The target is a ComF family protein from Myxococcia.

Target sequence: MVWRSLEILWPTRCAGCDTEGHGQLCGACDTALQIRALAALPGELAGGFAAAAYDGPLGIALKRAKYGRDPALLSLLAARFAQIVAPFALGGVFDAVVPVPSPWTRVIARGFSTGAVLSHHLCRTTGLPLRHALRLRPGRRNAGLDAIERRSNLEGRLWLRRAVPGRVLLIDDVFTTGSTARAAARQLLRGPTRSVWIATLCVSETRGDDPSRGNPPLVRTRD

Starting minibinder: MSEKLKKAWEKLLRLEKEGKIDIKDSRRDGNMIIITVKLKPGNREQLLEFAKALIEFLEELKKSS

Folding the sequences together gives this model.
């Protein structure tokens, strides 16, 4: 039986916008992949990059890959992430790529670790060494349903299993407040790591319906 | 603005003027600054040159914050 018979019954929809007939990520949604340089990050992070905004089609596609347990979609997104981020990973002269670990319960439930998949694709594209230097201690059995407890649980559970000298590029799926990335960076900096940067597929930006929040000119592109 | 930060920024502006990049947006989000950049199709050397310049700018901006 040819796969095409199944597609006639269940046509492929874009994970970003639900448009049919253009594969799992259509060209229009793919154009939302644009580097967001994350500057003036607090604390332990020297800087960062995200490939897309979380509140756009790539964030929708990422959530579908994660919560729909779709490893093919995640692999597609990770390949695009690697292509977008590769010049910055190479340009930063990083000594290693380190994934932020996922809890083992999520890996079992989903069948993949998002940080590991993103890191794998980036390292294949760039040739940079992949180092699984961070681990998570076991968390509470009854997962707290509170988002704050869940983030605190991850932060307190991170530990450095292996020294990574030099400049390190952390990989995670979403940058929000940066608390997880900073906790990971703190663990790395206990060893010979000298500088920690973060790269993510998405960044969650503060956007309000606030007419006074135009584009404040911190650094202008033109006069 | 420090001399190093000014020079790093001027390098980015030169690359934009040469048509290699398109800096779409620059904004503050809490304590973080987000700079959105659209890379135009170009050869590998041009992309790497821009990436290095942007990283230098981010490093200098961190020192100034």
């Amino acid at each position: 039986m040819v796969w095409r018979s199944l597609e006639i019954l269940w046509p492929t929809r874009c994970a970003g916008c639900d448009t049919e007939g253009h594969g799992q990520l259509c060209g229009a949604c793919d154009t939302a992949l644009q580097i967001r340089a994350l500057a003036a990050l607090p604390g332990e992070l020297a800087g960062g990059f995200a490939a897309a905004a979380y509140d756009g089609p790539l964030g929708i596609a990422l959530k579908r890959a994660k919560y729909g347990r779709d490893p093919a979609l995640l692999s597609l997104l990770a390949a695009r992430f690697a292509q977008i981020v590769a010049p910055f990973a190479l340009g930063g002269v990083f000594d290693a790529v380190v994934p932020v670990p996922s809890p083992w319960t999520r890996v079992i439930a989903r069948g993949f670790s998002t940080g590991a998949v993103l890191s794998h694709h980036l390292c294949r594209t760039t040739g940079l060494p992949l180092r699984h230097a961070l681990r998570l201690r076991p968390g509470r059995r009854n997962a707290g349903l509170d988002a704050i407890e869940r983030r605190s649980n991850l932060e307190g559970r991170l530990w450095l299993r292996r020294a990574v000298p030099g400049r390190v590029l952390l990989i995670d799926d979403v940058f929000t407040t940066g608390s997880t990335a900073r906790a990971a960076a703190r663990q790395l900096l206990r060893g010979p790591t000298r500088s920690v940067w973060i790269a993510t597929l998405c960044v969650s930006e503060t956007r309000g319906d606030d007419p006074s929040r135009g584009n404040p000119p911190l650094v202008r592109t033109r006069d | 603005m420090s001399e190093k930060l000014k020079k790093a920024w001027e390098k980015l502006l030169r690359l934009e003027k040469e048509g290699k990049i398109d800096i779409k947006d620059s904004r503050r989000d809490g304590n973080m600054i987000i700079i959105t950049v659209k890379l135009k199709p170009g050869n590998r050397e041009q992309l790497l040159e821009f990436a290095k310049a942007l990283i230098e700018f981010l490093e200098e901006l961190k020192k100034s914050s």

All structures and binding outcomes here are computed predictions, and none has been measured.

The binder's Leu13 rests on the target's Thr221, and its strand residue Asp29 touches target Glu205 and hydrogen-bonds to Thr206. Is the Leu13Glu, Asp29Lys variant a weaker or stronger partner?

Prediction: Apparently neither. Glu13 has no steady contact, while Lys29 hydrogen-bonds to the backbone of target Thr176 and Ser204. Gains and losses may cancel, and the starting design is kept.

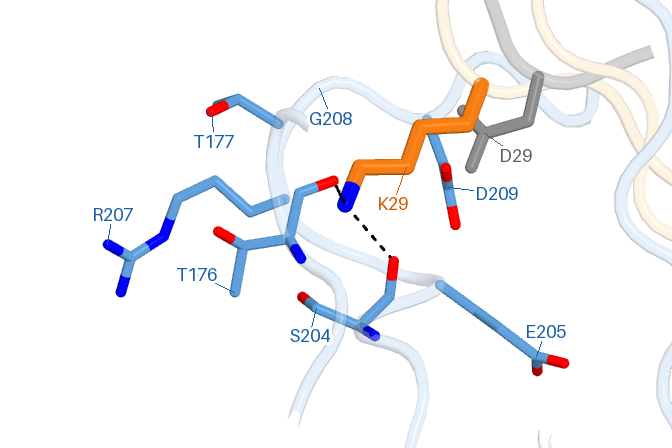
Asp29Lys near target Thr176, Ser204 and Glu205, with the old side chain gray, the new one orange and target residues blue. Here and below, any dashes link polar atoms that lie close in one sampled model; the discussion ignores those that don't recur across predictions.

In the binder's second helix, Leu47 touches target Pro87, Ile55 contacts Phe49, Phe88, Gly91 and Trp197, and Lys62 hydrogen-bonds to the backbone of Leu41, Gly43 and Leu45. How do Leu47Tyr, Ile55Arg and Lys62Pro affect binding strength?

Prediction: It falls sharply. The binder shifts. Tyr47 still meets Pro87, but Arg55 leaves both phenylalanines and Pro62 loses the hydrogen bonds. Charge on a nonpolar patch and proline in a helix are both plausible causes.

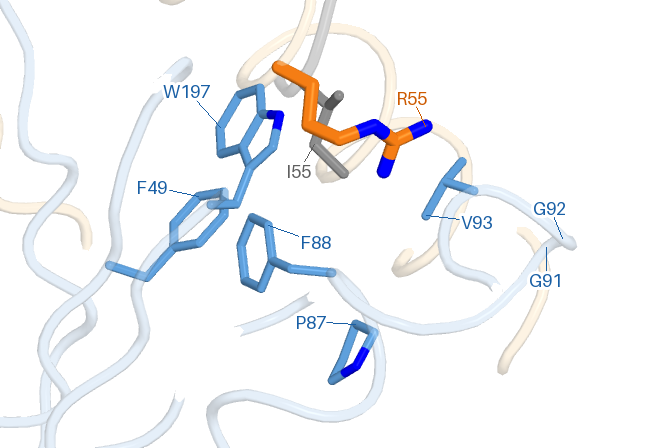
Ile55Arg among target Phe49, Phe88, Val93 and Trp197.

On that helix, Phe50 and Leu54 both lie against target Phe88, and Leu54 also meets Ala37. Is binding lower or higher after Phe50Thr and Leu54Lys?

Prediction: Much lower. No reliable bound arrangement emerges, so the new contacts are unknown. Polar side chains probably suit this greasy surface poorly.

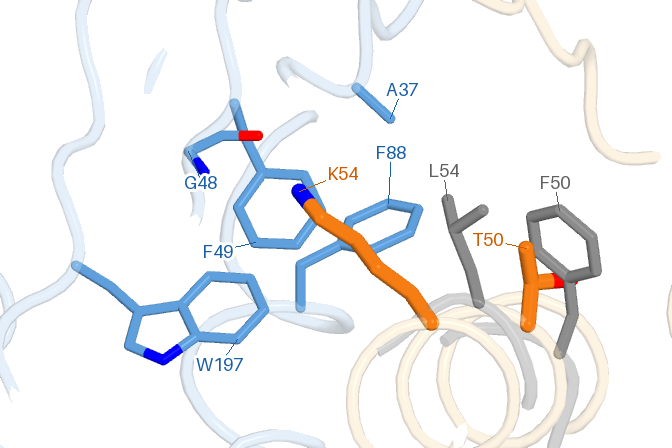
Leu54Lys and Phe50Thr, laid onto the earlier pose, near target Ala37, Phe49 and Phe88.

Trp9, in the binder's first helix, touches target Val219 and hydrogen-bonds to Arg220's backbone, while Asp29 bonds to Thr206. Do Trp9Phe and Asp29Met make a weaker or stronger partner?

Prediction: Neither, it appears, so the starting design stays. Phe9 has no steady contact, and Met29 only leans on target Glu205. The lost hydrogen bonds seem dispensable.

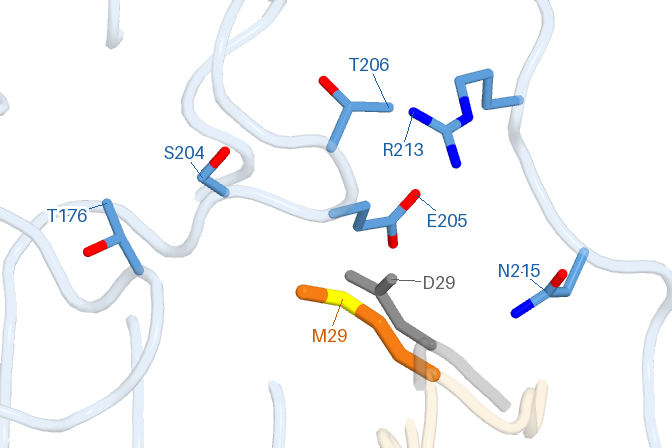
Asp29Met near target Glu205 and Thr206.

Binder Asp29 bonds to target Thr206, strand residue Lys38 grazes Gln34, and helix residue Leu48 contacts Leu90. What is the impact of Asp29Ala, Lys38Pro and Leu48Gln?

Prediction: Binding strength decreases. Ala29 hardly reaches target Glu205, Pro38 meets Gln34, and Gln48 touches Pro87 and Leu90. Nearby helix residues lose contacts with target Pro87, Phe88 and Gly91. Since position 29 tolerates other changes, the strand proline or the polar glutamine is the likelier cause.

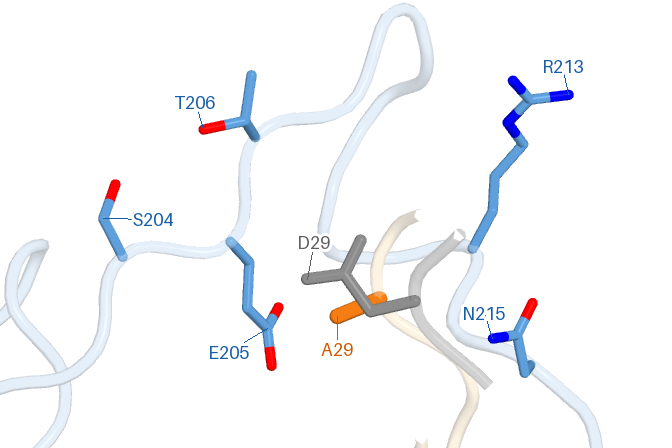
Asp29Ala near target Glu205 and Thr206.

On the binder's strands, Ile23 has no steady target contact, while Met32 nestles against target Leu38, Leu41 and Phe175. Is binding lower or higher after Ile23Met and Met32Ala?

Prediction: Lower. Met23 only brushes target Arg220, and Ala32 no longer reaches Leu38 or Phe175. Alanine is probably too short to fill this hydrophobic site.

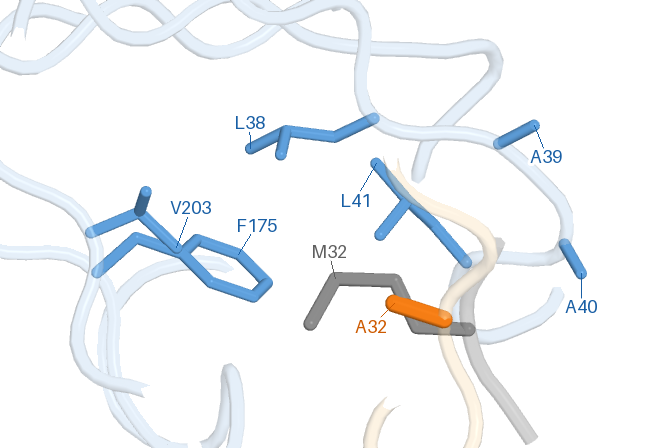
Met32Ala beside target Leu38, Leu41 and Phe175.

The binder's second strand pairs with a target strand, Ile33 bonding backbone to backbone with Ala39, and Ile35 with Ala37. Ile33 also touches target Ala40 and Leu218, while binder Asp25 has no steady contact. Is the Asp25His, Ile33Lys, Ile35Val variant weaker or stronger?

Prediction: Far weaker, it appears. His25 stays clear and Val35 keeps its backbone bond, but Lys33 loses its own. The binder shifts, breaking its links to target Glu205 and Thr206. Lysine may disrupt the pairing by bringing charge into a nonpolar seam.

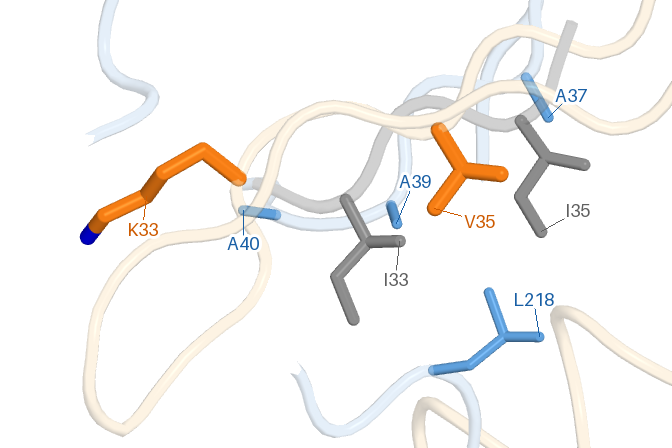
Ile33Lys and Ile35Val near target Ala37, Ala39 and Leu218.

The binder's Ile55 and Leu58 share target Phe49 and Trp197, with Ile55 also on Phe88 and Gly91, and Leu58 on Ala37 and Ala39. How does binding respond to Ile55Leu and Leu58Asp?

Prediction: It weakens greatly. Leu55 retains only Phe49 and Trp197, and Asp58 only Ala39 and Trp197. Burying a carboxylate among nonpolar groups is the likely main cost.

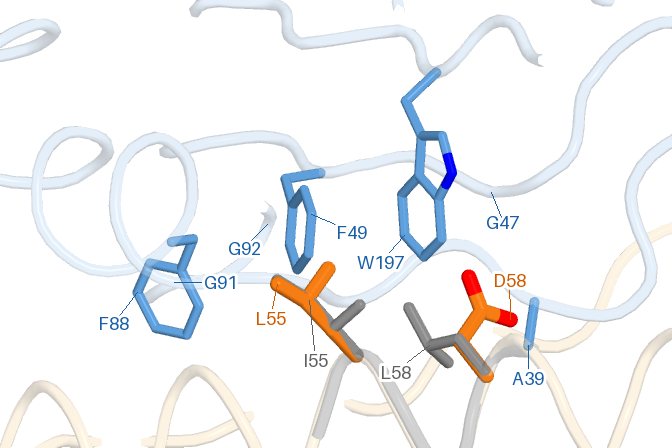
Leu58Asp and Ile55Leu near target Ala39, Phe49, Phe88 and Trp197.

Binder Ile23 has no steady target contact, and Ile35 pairs with target Ala37. Is binding lower or higher with Ile23Val and Ile35Ala?

Prediction: Lower. Val23 stays clear and Ala35 keeps the backbone bond, but binder Leu58 loses touch with Ala37. The smaller side chains may support the binder's strands and helix less well.

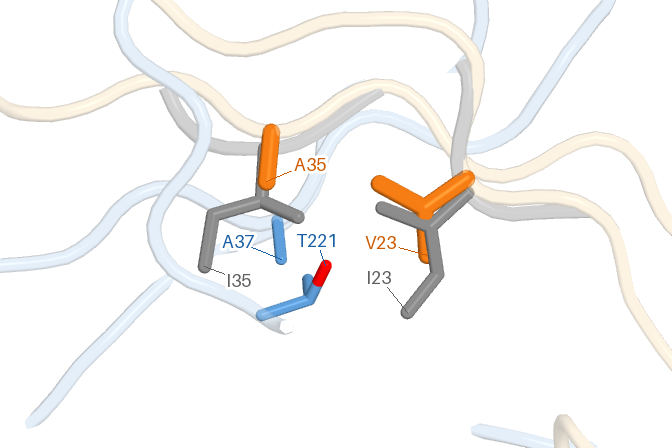
Ile35Ala and Ile23Val, with target Ala37 and Thr221.

Binder Asp29 bonds to target Thr206, and Leu54 sits against Ala37 and Phe88. Is the Asp29Lys, Leu54Met variant a weaker or stronger partner?

Prediction: Stronger, it appears, and it becomes the best design so far. Lys29 bonds to the backbone of target Thr176 and Ser204 and touches Glu205, while Met54 keeps leucine's partners. Flexible methionine may fit better, or Leu13Glu may have masked a benefit of lysine earlier.

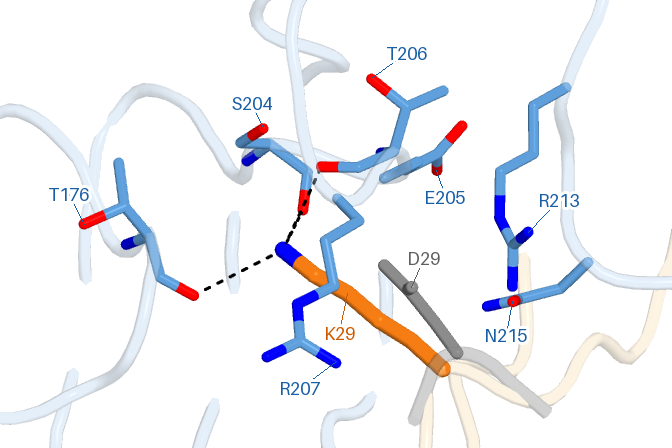
Asp29Lys near target Thr176, Ser204, Glu205 and Thr206.

In this new design, Leu47 touches target Pro87, while strand residue Asp22 and helix residue Ser64 have no steady target contact. What do Asp22Glu, Leu47Lys and Ser64Asp do to binding strength?

Prediction: It increases, and all three substitutions are carried forward. Lys47 still touches Pro87, Glu22 and Asp64 stay clear, and binder Phe50 now reaches target Ile35. These contacts do not clearly explain the gain.

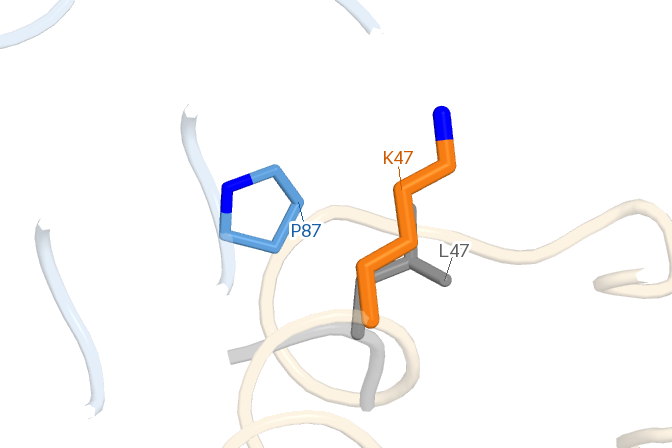
Leu47Lys beside target Pro87.

Binder Trp9 touches target Val219, strand residue Arg27 forms a salt bridge with Glu205, and Ile35 pairs with Ala37. Is binding lower or higher after Trp9Leu, Arg27Glu and Ile35Leu?

Prediction: Far lower than for the best design so far. Leu9 loses contact, Leu35 keeps the backbone bond, and Glu27 puts a negative charge beside Glu205. Turning attraction into repulsion probably contributes heavily.

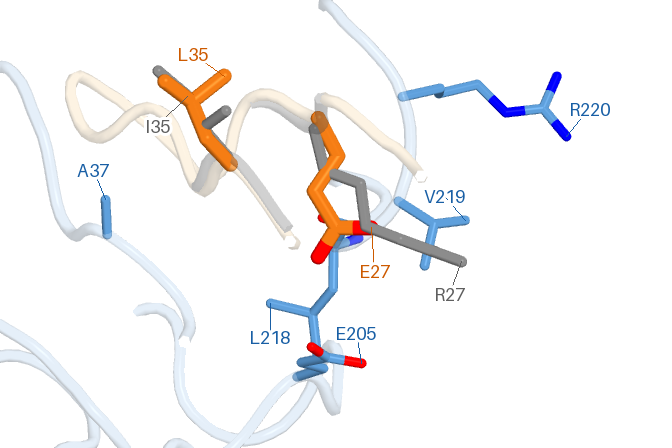
Arg27Glu and Ile35Leu near target Glu205 and Ala37, with the old binder laid onto the new pose.

The binder's Lys47 contacts target Pro87, and Phe50 spans target Ile35 and Phe88. Do Lys47Leu and Phe50Leu give a weaker or stronger partner?

Prediction: Apparently neither, and they are not kept. Leu47 touches Pro87, and Leu50 has no steady contact. Binder Leu39 regains target Phe88, perhaps compensating for the missing ring.

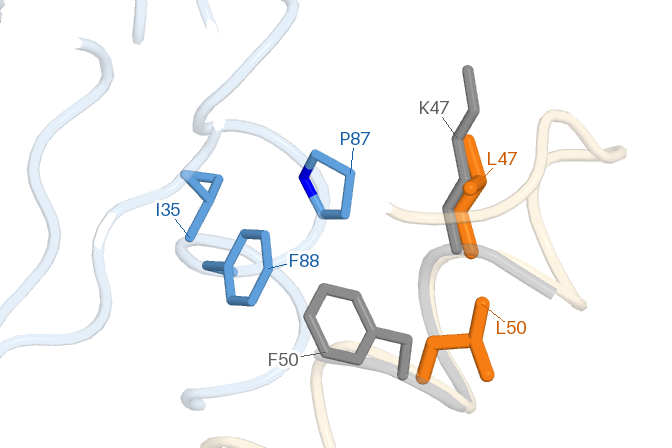
Lys47Leu and Phe50Leu near target Ile35, Pro87 and Phe88.

On the binder's first strand, Lys24 grazes target Gln34 and Arg28 grazes Asp210. How do Lys24Glu and Arg28His affect binding strength?

Prediction: It decreases. Glu24 still brushes Gln34, His28 brushes target Asn215, and binder Phe50 loses target Ile35. Such faint contacts explain little, though removing positive charge near Asp210 may matter.

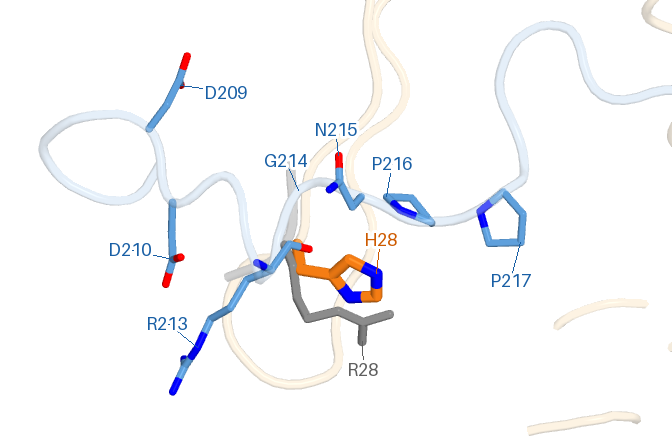
Arg28His near target Asp210 and Asn215.

Binder loop residue Asn31 lightly touches target Ala39 and Ala40, while Leu58 contacts Ala37, Ala39, Phe49 and Trp197. Is binding lower or higher after Asn31Asp and Leu58Ala?

Prediction: Lower. Asp31 just brushes Ala40, Ala58 keeps only Trp197, and binder Met54 loses target Phe88. Alanine likely leaves a gap, a milder penalty than the aspartate-bearing variant suffers.

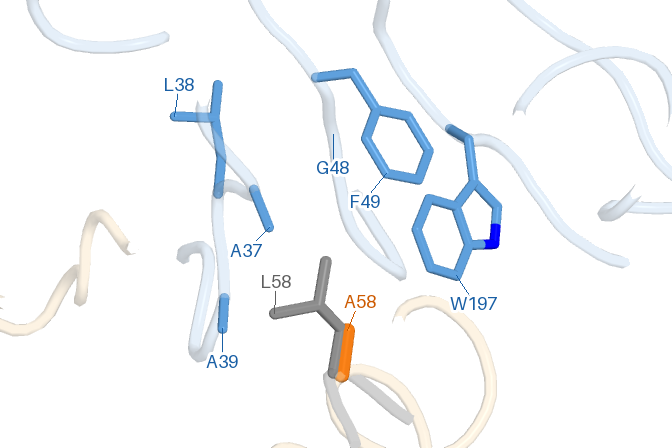
Leu58Ala among target Ala37, Ala39, Phe49 and Trp197.

The best design overall carries Asp22Glu, Asp29Lys, Leu47Lys, Leu54Met and Ser64Asp. It has a confidently modelled interface and is predicted to bind far better than the start.

Final sequence: MSEKLKKAWEKLLRLEKEGKIEIKDSRRKGNMIIITVKLKPGNREQKLEFAKAMIEFLEELKKDS

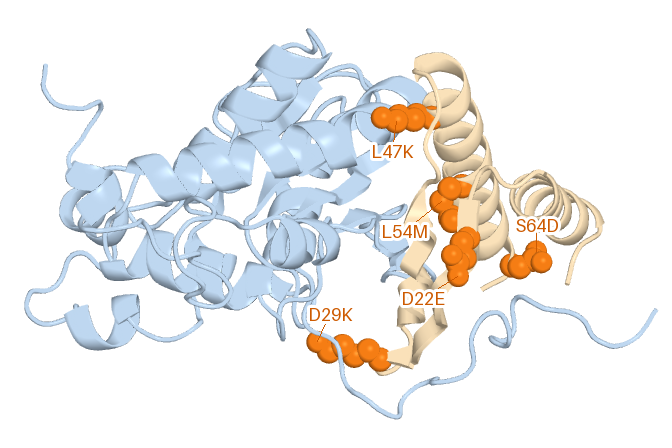
The final complex, with the target pale blue, the binder pale orange and side chains that differ from the start as orange spheres.

The predictions favor a binder strand that pairs through positions 33, 35 and 37 with target Ala39, Ala37 and Ile35. They favor isoleucine at binder positions 33 and 35, and a long nonpolar side chain at 32 against target Leu38, Leu41 and Phe175. Alongside, a helix should present hydrophobic Met54, Ile55 and Leu58 to the target patch around Phe49, Phe88 and Trp197.

Around this core, the favored design places Arg27 by target Glu205, Glu59 by target Arg167, and Lys29 and Lys62 by target backbone groups. Binder positions 29 and 47 accept varied side chains. Since substitutions come in groups, individual blame is inferred, but the predictions argue against charge at binder positions 33, 54, 55 and 58, alanine at 32, 35 and 58, an acid at 27, and proline in the contacting strand or helix.